# An antibody Fv against a head decoration protein

The target is a head decoration protein from Comamonas, or possibly one domain of it.

Target sequence: MADQLYPKGKEKILRAQVNFDNDTIKAVLVSSDYAFAGAHEFLTHLGAAVVGEAVALANKSSVNGAFGADDPLFLALPAGQTAKAMVVYKDTGVAGTSALLGYFDNITGFPAVTNGGDLLVRISTGPYRLFSL

The site centres on the target's loop from Asp91 to Thr97. Around it lie Leu43 and Thr44 in a helix, Lys26 and Lys90 in strands, and further loop residues including Asp23, Gly47 and Glu53.

Starting Fv: VH: EVQLQESGPSLVKPSQTLSLTCSVTGDSVTNQNWSWIRKFPGNKLEYMGYILTDGTTSYHPSLKSRISITRDTSKNQHYLQLSSVTTEDTATYYCANTYLKYWGEGTLVTVSA VL: DIVLTQSPATLSVTPGDSVSLSCRASQSIYKFFHWYQQKSHESPRLLIKYASTRNSGIPSRFSGSGSGTDFTLSINSVETEDFGMYFCQQNVDLPVTFGGGTKLEIK

Predicted starting complex, target first:
């Protein structure tokens, strides 16, 4: 599986319904029980595959069409699961209206077995950062 | 720290419009998603709706024809309006953010002739 | 609408007792499920988010478990400050809904 943006998320970006500077943008880890699909639109599509708690992305940037943030630190992940990918979404406070934006499985060390400890995901410092439009 | 405070009338007559203000301190009103919740006599809680940072609103279906949530960036406030009230709208009204971590103190509104 | 059914409606205990409160959802809400405490004359306070994660500042005697449709809030060794109302809440779908509450009271 390769890193990609959700088609429905891209529609919302094109319609100016996502403001990466001002909106709450979160990252969450998912297990292999979730498979990316082009029709997936909302956080509820991740279902029971969510691993641990989502992290709000901090110090976000949008330079030359590349979106970046500080490296998210996923705290105290439940032991004995596997993080297959990271999903980025706009958080509204309701899963059924929180728009999925990106799916990232090309992460160093993924799939990662969780052990009750913390997991840091590093965001590229290159020109394309987390994703580029 | 984000702090929220409701204000408005404590008594409203049937058929009037209930108007409440939520004053936000510790953050800009445009930096979070805000919601209104009410608690009826008998401890039943109802989520009334929200306003997102881009101004998009969503309302409880039973209230959709009567409710409006708006905001004013110059005053750092957001507002609830509920038209055509009845005695069944008597409740304690809370403002909160949409993930319900920050709550106002609540204000009791009685709808009575 | 997703209905959350809390039981029992009232739980009378002596300080020091350990208790469990139940909340059942009418359809799967995965872990988009949260517990709140509301003491007399106070606003609701978030206790447990996403079924099992304690909110910052919440004592370790509070714990949550469950996923899907069946959820439990456990309080080990109830303290006098714990008496009040407890509500469950789902934010998987609109409208956001709350359970009817469990009153925890002194025996």
């Amino acid at each position: 599986m390769a890193d990609q943006l959700y088609p429905k998320g891209k529609e919302k970006i094109l319609r100016a319904q996502v403001n990466f500077d001002n909106d709450t943008i979160k990252a969450v880890l998912v297990s292999s029980d979730y498979a990316f699909a082009g029709a997936h639109e909302f956080l509820t599509h991740l279902g029971a595959a969510v691993v641990g708690e989502a992290v709000a992305l901090a110090n976000k940037s949008s330079v030359n069409g590349a979106f970046g943030a500080d490296d998210p630190l996923f705290l105290a992940l439940p032991a004995g699961q596997t993080a297959k990918a990271m999903v980025v979404y706009k958080d509204t406070g309701v899963a059924g209206t929180s728009a999925l934006l990106g799916y990232f499985d090309n992460i160093t060390g993924f799939p990662a077995v969780t052990n009750g400890g913390d997991l840091l995901v590093r965001i590229s410092t290159g020109p394309y950062r987390l994703f580029s439009l | 720290e984000v702090q929220l405070q409701e204000s408005g009338p404590s008594l409203v007559k049937p058929s009037q419009t209930l108007s409440l203000t939520c004053s936000v301190t510790g953050d800009s009103v445009t930096n979070q998603n805000w919601s209104w919740i009410r608690k009826f006599p008998g401890n039943k809680l109802e989520y009334m709706g929200y306003i997102l940072t881009d101004g998009t609103t969503s309302y409880h279906p039973s209230l959709k024809s009567r409710i409006s949530i708006t905001r004013d960036t110059s005053k750092n406030q957001h507002y609830l309006q509920l038209s055509s009230v009845t005695t069944e709208d008597t409740a304690t009204y809370y403002c909160a953010n949409t993930y319900l971590k920050y709550w106002g103190e609540g204000t009791l509104v009685t709808v009575s002739a | 609408d997703i209905v959350l059914t809390q039981s029992p409606a009232t739980l009378s205990v002596t300080p020091g007792d350990s208790v469990s409160l139940s909340c059942r959802a009418s359809q799967s809400i995965y872990k988009f499920f949260h517990w709140y405490q509301q003491k007399s004359h106070e606003s609701p306070r978030l206790l447990i988010k996403y079924a099992s994660t304690r909110n910052s500042g919440i004592p370790s005697r509070f714990s949550g478990s469950g996923s899907g449709t069946d959820f439990t809030l456990s309080i080990n060794s109830v303290e006098t400050e714990d008496f009040g109302m407890y509500f469950c809440q789902q934010n998987v779908d609109l409208p956001v809904t709350f359970g009817g509450g469990t009153k925890l009271e002194i025996k």

Numbering runs sequentially along VH and VL, following no antibody scheme. All structures and effects on binding here are computed, not measured. Each round mutates the running best, and its mutations are carried forward only if it ranks better.

## The VL loops and CDR-H3

What follows from VL Phe32 to Ile with VL Tyr50 to Phe? Phe32 rests against target Leu43 and Ala95, while Tyr50 makes no lasting contact. The pair ranks worse. Ile32 keeps Ala95 but loses Leu43, perhaps lacking the ring's reach, though either mutation could be responsible.

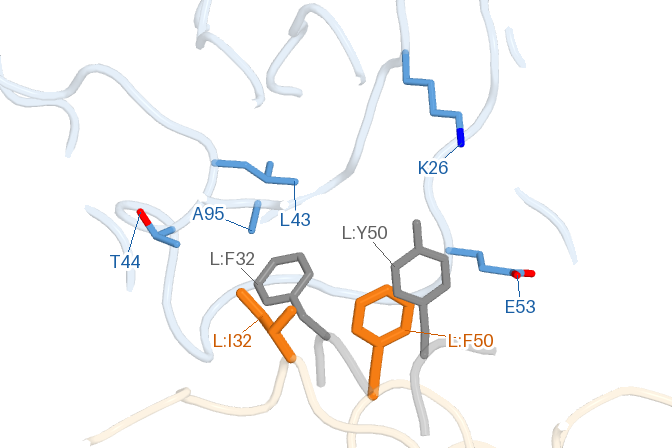
VL Phe32 to Ile and Tyr50 to Phe near target Leu43, Glu53 and Ala95, with old side chains gray, new ones orange and target residues blue. These views use one predicted model apiece and draw its polar contacts as dashes; the text follows the consensus of the predictions, so the two can differ.

How does the Fv take VL Asn91 to Thr and VL Leu94 to Tyr? Asn91 hydrogen-bonds to the backbone of target Gly93 and Ala95, and Leu94 lies against target Val94 and Thr97. This design ranks far worse. Its placement is too uncertain for contacts to explain why.

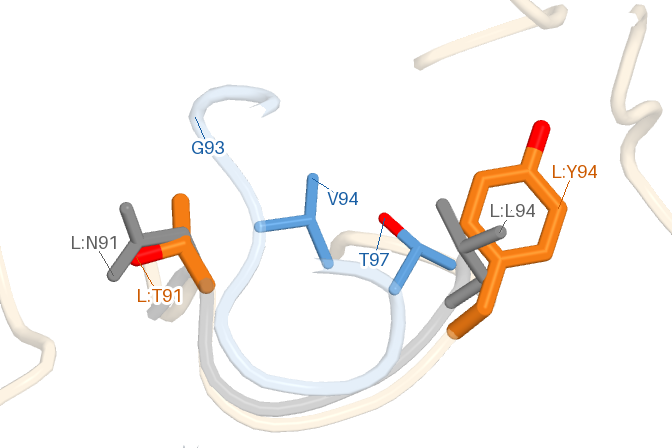
VL Asn91 to Thr and Leu94 to Tyr, with target Gly93, Val94 and Thr97.

What about VH Thr98 to Ile with VL Leu94 to Pro? Thr98 hydrogen-bonds to the backbone of target Thr92, and Leu94 covers target Val94 and Thr97. The result ranks worse. Pro94 keeps both neighbours, but Ile98, having no hydroxyl, merely leans on target Thr92 and Gly93. VH Asn33 and Tyr50 also lose hydrogen bonds, so weakened polar pairing is a plausible cause.

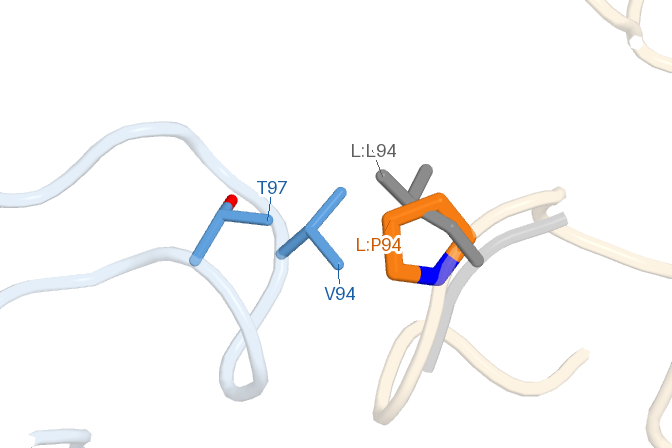
VL Leu94 to Pro beside target Val94 and Thr97.

## Around target Thr44 and Thr92

Where do VH Asn33 to Tyr and VL Phe32 to Leu lead? Asn33 bonds to the backbone of target Asp91, and Phe32 spans target Leu43 and Ala95. The ranking is essentially unchanged. Tyr33 keeps its bond, adds one to the backbone of target Thr24, and lies against target Thr24 and Thr92. Leu32 only grazes Ala95, so a gain may be cancelling a loss.

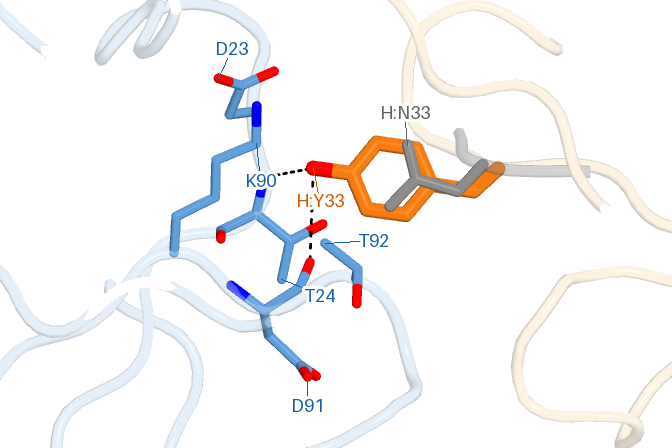
VH Asn33 to Tyr among target Thr24, Asp91 and Thr92.

What comes of VL Lys31 to Arg and VL Val92 to Asp? Lys31 has no persistent partner; Val92 touches target Thr44 and bonds backbone to backbone with target Gly96. The pair ranks better and becomes the running best. Asp92 keeps the backbone bond and hydrogen-bonds to Thr44, while Arg31 stays out of contact. A carboxylate probably suits that threonine's hydroxyl, although neither mutation is tested alone.

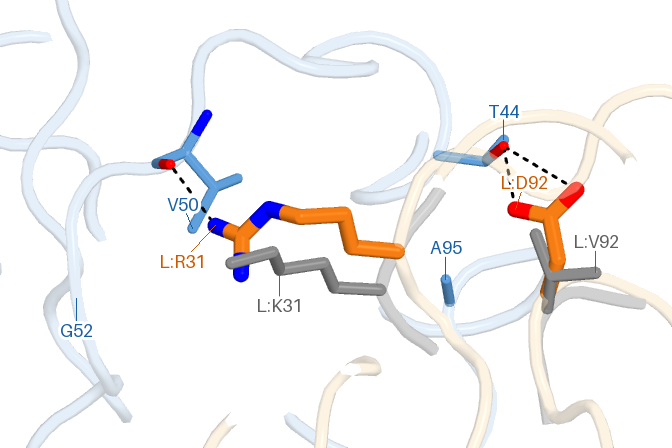
VL Val92 to Asp and Lys31 to Arg, with target Thr44, Val50 and Ala95.

How do VL Phe32 to Leu and VL Val96 to Ala fare? Phe32 now contacts target Leu43, Thr44 and Ala95, and Val96 just brushes target Val94. Together they rank far worse. The Fv shifts, Leu32 meets only target Val94 and Ala95, and Ala96 reaches nothing. Shrinking both side chains may leave the Fv poorly seated.

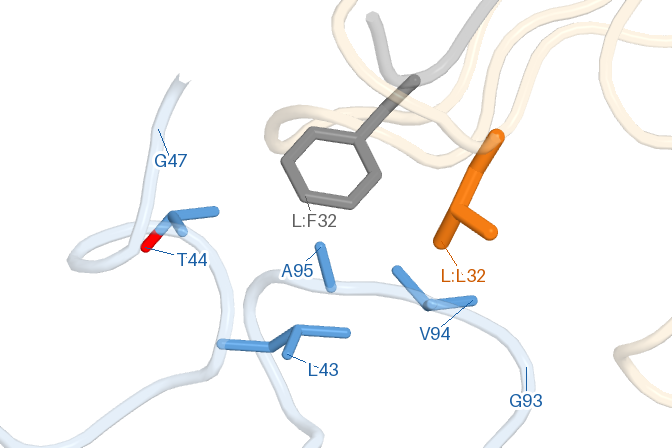
VL Phe32 to Leu near target Leu43, Thr44, Val94 and Ala95.

What happens with VH Leu52 to Tyr and VL Asp93 to Trp? Leu52 sits against target Thr92, while Asp93 skims target Val94 and Gly96. The design ranks worse. Tyr52 still meets Thr92 and Trp93 contacts target Thr44 and Gly96, but VH Tyr50 loses its packing against target Thr92 and Val94. The added bulk may disturb the fit.

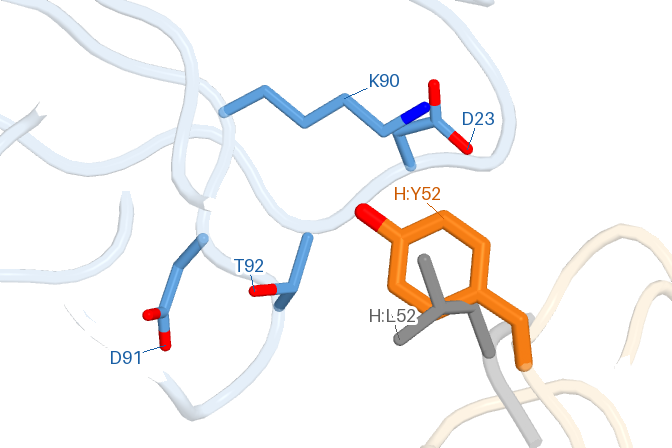
VH Leu52 to Tyr, with target Lys90, Asp91 and Thr92.

What does VL Phe32 to Leu do alone? The ring bridges target Leu43, Thr44 and Ala95. This mutant ranks far worse. No reliable placement emerges, so contacts offer no explanation, but here the loss belongs to this one mutation.

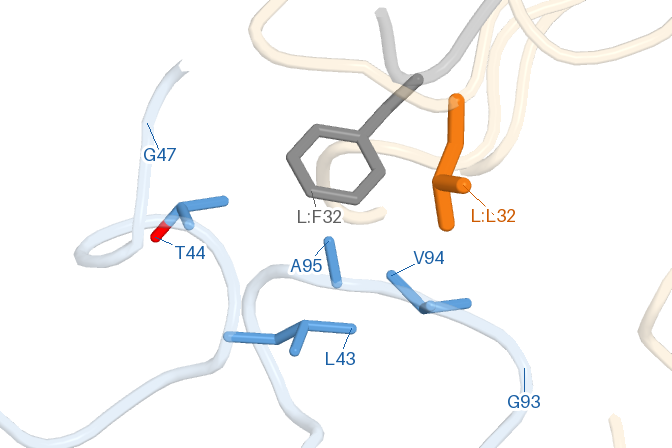
VL Phe32 to Leu, with target Leu43, Thr44 and Ala95.

And VH Asn33 to Ile, at the residue bonded to the backbone of target Asp91? It ranks worse. Ile33 touches target Thr92 but has no side-chain donor, and VH Thr98 and Tyr50 lose their contacts with Thr92. Since Tyr33 keeps the Asp91 bond, hydrogen bonding may matter more here than size.

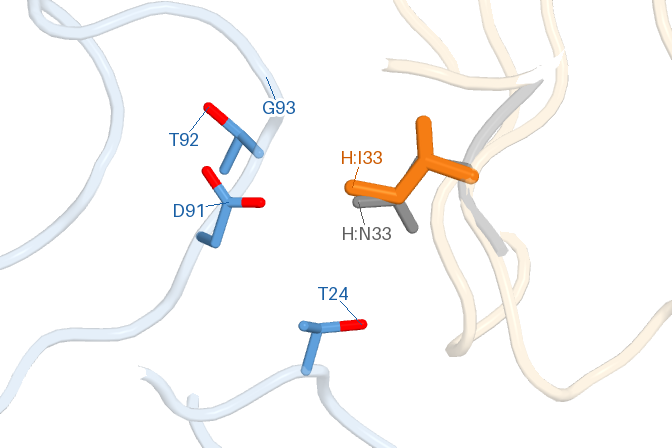
VH Asn33 to Ile beside target Asp91 and Thr92.

## The target's lysines and loop backbone

What is the effect of VH Asp54 to Glu with VL Tyr30 to Phe? Asp54 forms a salt bridge with target Lys90, close to the like charge of target Asp23, and Tyr30 lies on target Gly47. This combination ranks better and is carried forward. Glu54 and Phe30 have the same partners as before, so the contacts leave the gain unexplained. The longer acid might meet Lys90 more comfortably, but the credit cannot be divided.

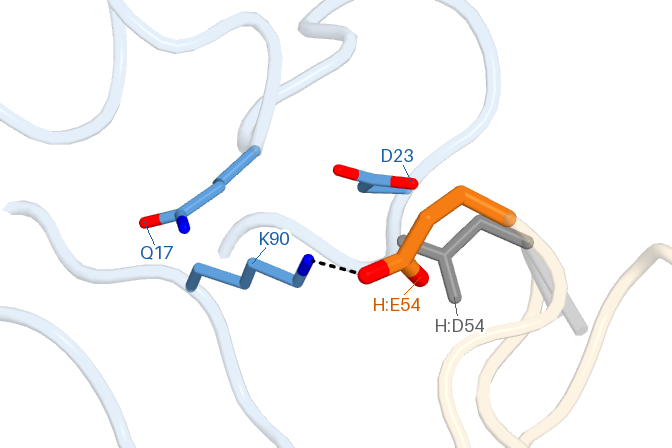
VH Asp54 to Glu, with target Gln17, Asp23 and Lys90.

How does VL Asn91 to His compare, given that Asn91 bonds to the backbone of target Gly93 and Ala95? It ranks worse. His91 preserves both bonds, and only the contact between VH Tyr50 and target Thr92 disappears. The ring may fit less neatly, but the contacts say little.

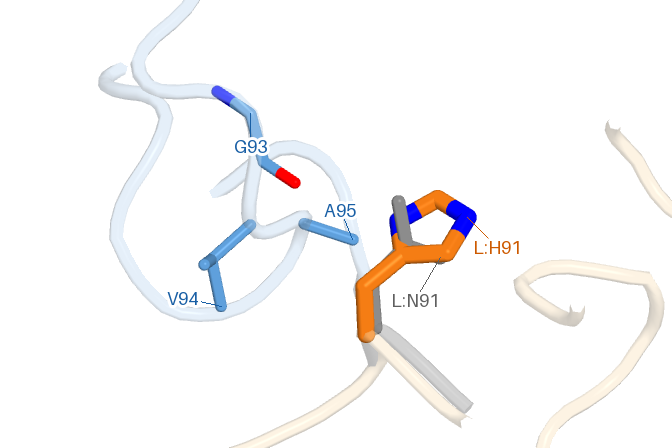
VL Asn91 to His alongside target Gly93, Val94 and Ala95.

What of VH Tyr99 to His? Tyr99 hydrogen-bonds to target Lys26 and rests against it and target Gly93. The mutant ranks better, becoming the running best. His99 hydrogen-bonds to both Lys26 and target Asp91, and nestles against Asp91 and Gly93. Imidazole can donate and accept at once, which probably suits a spot between a base and an acid.

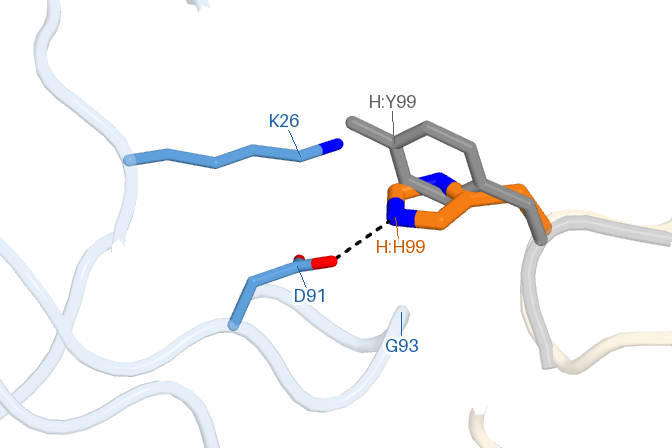
VH Tyr99 to His among target Lys26, Asp91 and Gly93.

## CDR-H2 and the VL face

What results from VH Tyr50 to Leu and VL Leu94 to Asn? Tyr50 covers target Thr92 and Val94 and hydrogen-bonds to target Thr97; Leu94 touches Val94 and Thr97. The pair ranks far worse. Leu50 makes only glancing contact, and Asn94 keeps just Val94. Both let go of Thr97, which likely loosens the hold on the loop.

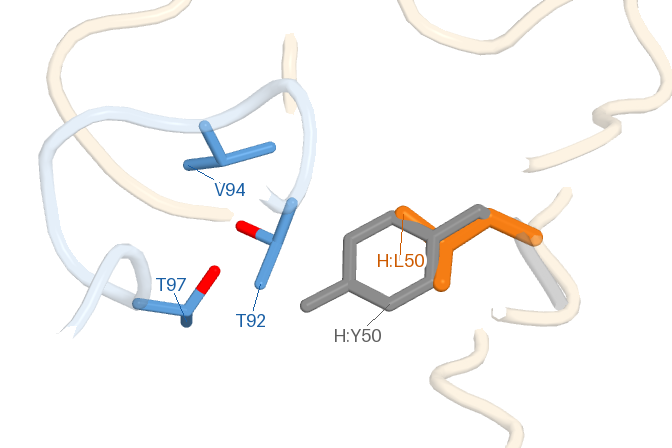
VH Tyr50 to Leu, with target Thr92, Val94 and Thr97.

Suppose VH Tyr50 to Leu comes with VH Leu52 to Ala? Both original residues contact target Thr92, and Tyr50 also reaches target Val94 and Thr97. This ranks far worse. Neither replacement holds a stable contact, presumably because they are too short to reach the loop.

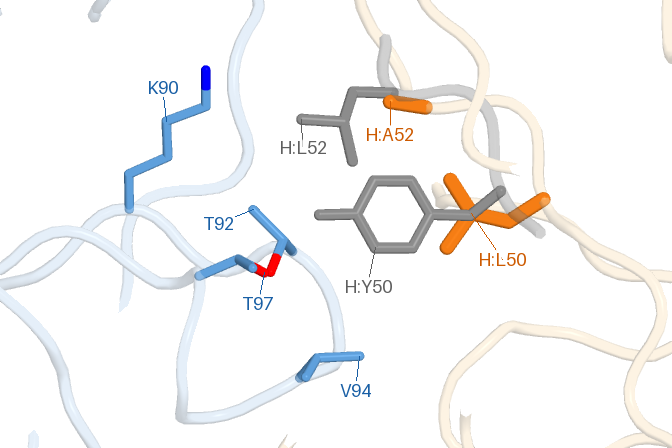
VH Tyr50 to Leu and Leu52 to Ala, near target Thr92, Val94 and Thr97.

How does VL Phe32 to Leu behave in this running best, where the ring still meets target Leu43, Thr44 and Ala95? It ranks far worse. Leu32 retains only Ala95, and VL Asp92 loses its bond to Thr44. VL Phe30 picks up Leu43 and Thr44 without making up the loss. Phe32 seems to tie the helix to the loop; the level result with Leu32 earlier may reflect VH Tyr33 or the different background.

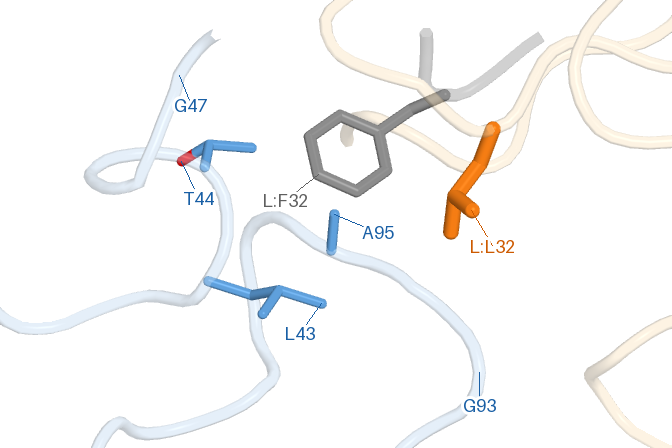
VL Phe32 to Leu, shown with target Leu43, Thr44, Gly47 and Ala95.

What does VH Leu52 to Ser do at the contact with target Thr92? The design ranks far worse. Ser52 no longer reaches the target, and VH Tyr50 loses its packing against target Thr92 and Val94. That packing also vanishes in the Tyr52 design, suggesting that leucine's size and shape support its neighbour.

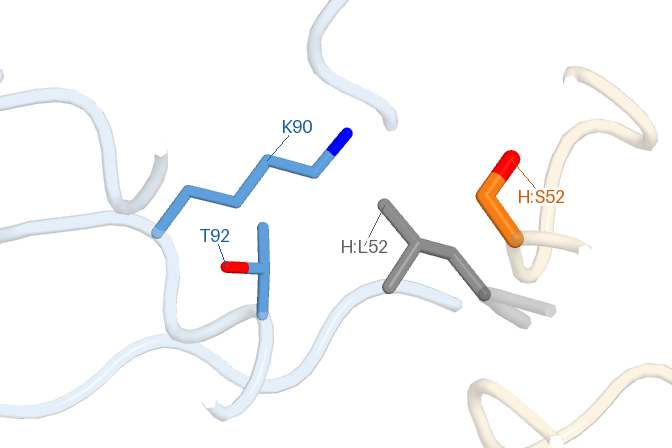
VH Leu52 to Ser, with target Lys90 and Thr92.

How do VH Tyr50 to Pro and VL Lys49 to Tyr turn out? Tyr50 engages target Thr92, Val94 and Thr97, and the framework residue Lys49 forms a salt bridge with target Glu53. They rank far worse. Pro50 loses touch with the target, and uncharged Tyr49 scarcely meets Glu53. Either loss could account for the drop.

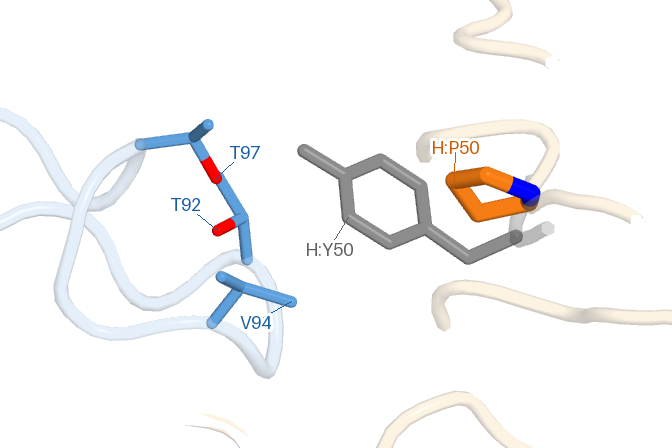
VH Tyr50 to Pro near target Thr92, Val94 and Thr97.

## The whole interface

The best design overall carries VH Asp54 to Glu and Tyr99 to His, with VL Tyr30 to Phe, Lys31 to Arg and Val92 to Asp. It ranks far better than the start, and its interface is predicted with confidence.

Final Fv: VH: EVQLQESGPSLVKPSQTLSLTCSVTGDSVTNQNWSWIRKFPGNKLEYMGYILTEGTTSYHPSLKSRISITRDTSKNQHYLQLSSVTTEDTATYYCANTHLKYWGEGTLVTVSA VL: DIVLTQSPATLSVTPGDSVSLSCRASQSIFRFFHWYQQKSHESPRLLIKYASTRNSGIPSRFSGSGSGTDFTLSINSVETEDFGMYFCQQNDDLPVTFGGGTKLEIK

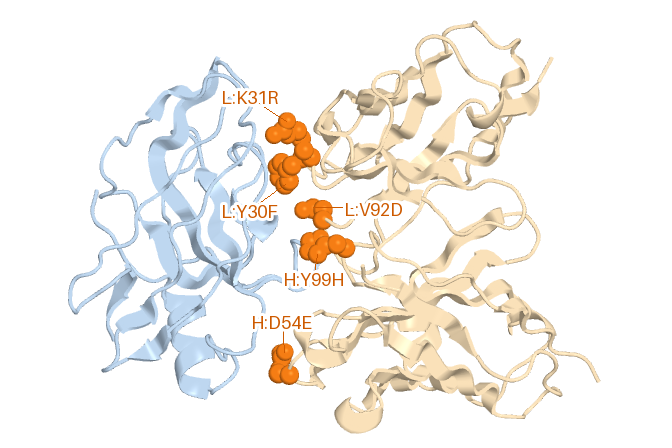
The final complex, with the target pale blue, the Fv pale orange and side chains that differ from the start as orange spheres.

What does this target want? The predictions favor a close grip on its loop from Asp91 to Thr97. That means polar side chains at VH Asn33, VH Thr98 and VL Asn91 for the loop's backbone, and VH His99 between target Lys26 and Asp91. VH Leu52, VH Tyr50 and VL Leu94 cover target Thr92, Val94 and Thr97, while the aromatic VL Phe32 reaches from target Ala95 to the helix.

At the rim, the favored design offers VL Asp92 to target Thr44, VL Phe30 to target Gly47, VH Glu54 to target Lys90 and VL Lys49 to target Glu53, though these positions change only in paired mutations. The predictions argue against shrinking VL Phe32 or VH Leu52, replacing VH Asn33 with a side chain that cannot hydrogen-bond, or putting histidine at VL 91. With less certainty, they also discourage giving up the ring and hydroxyl of VH Tyr50.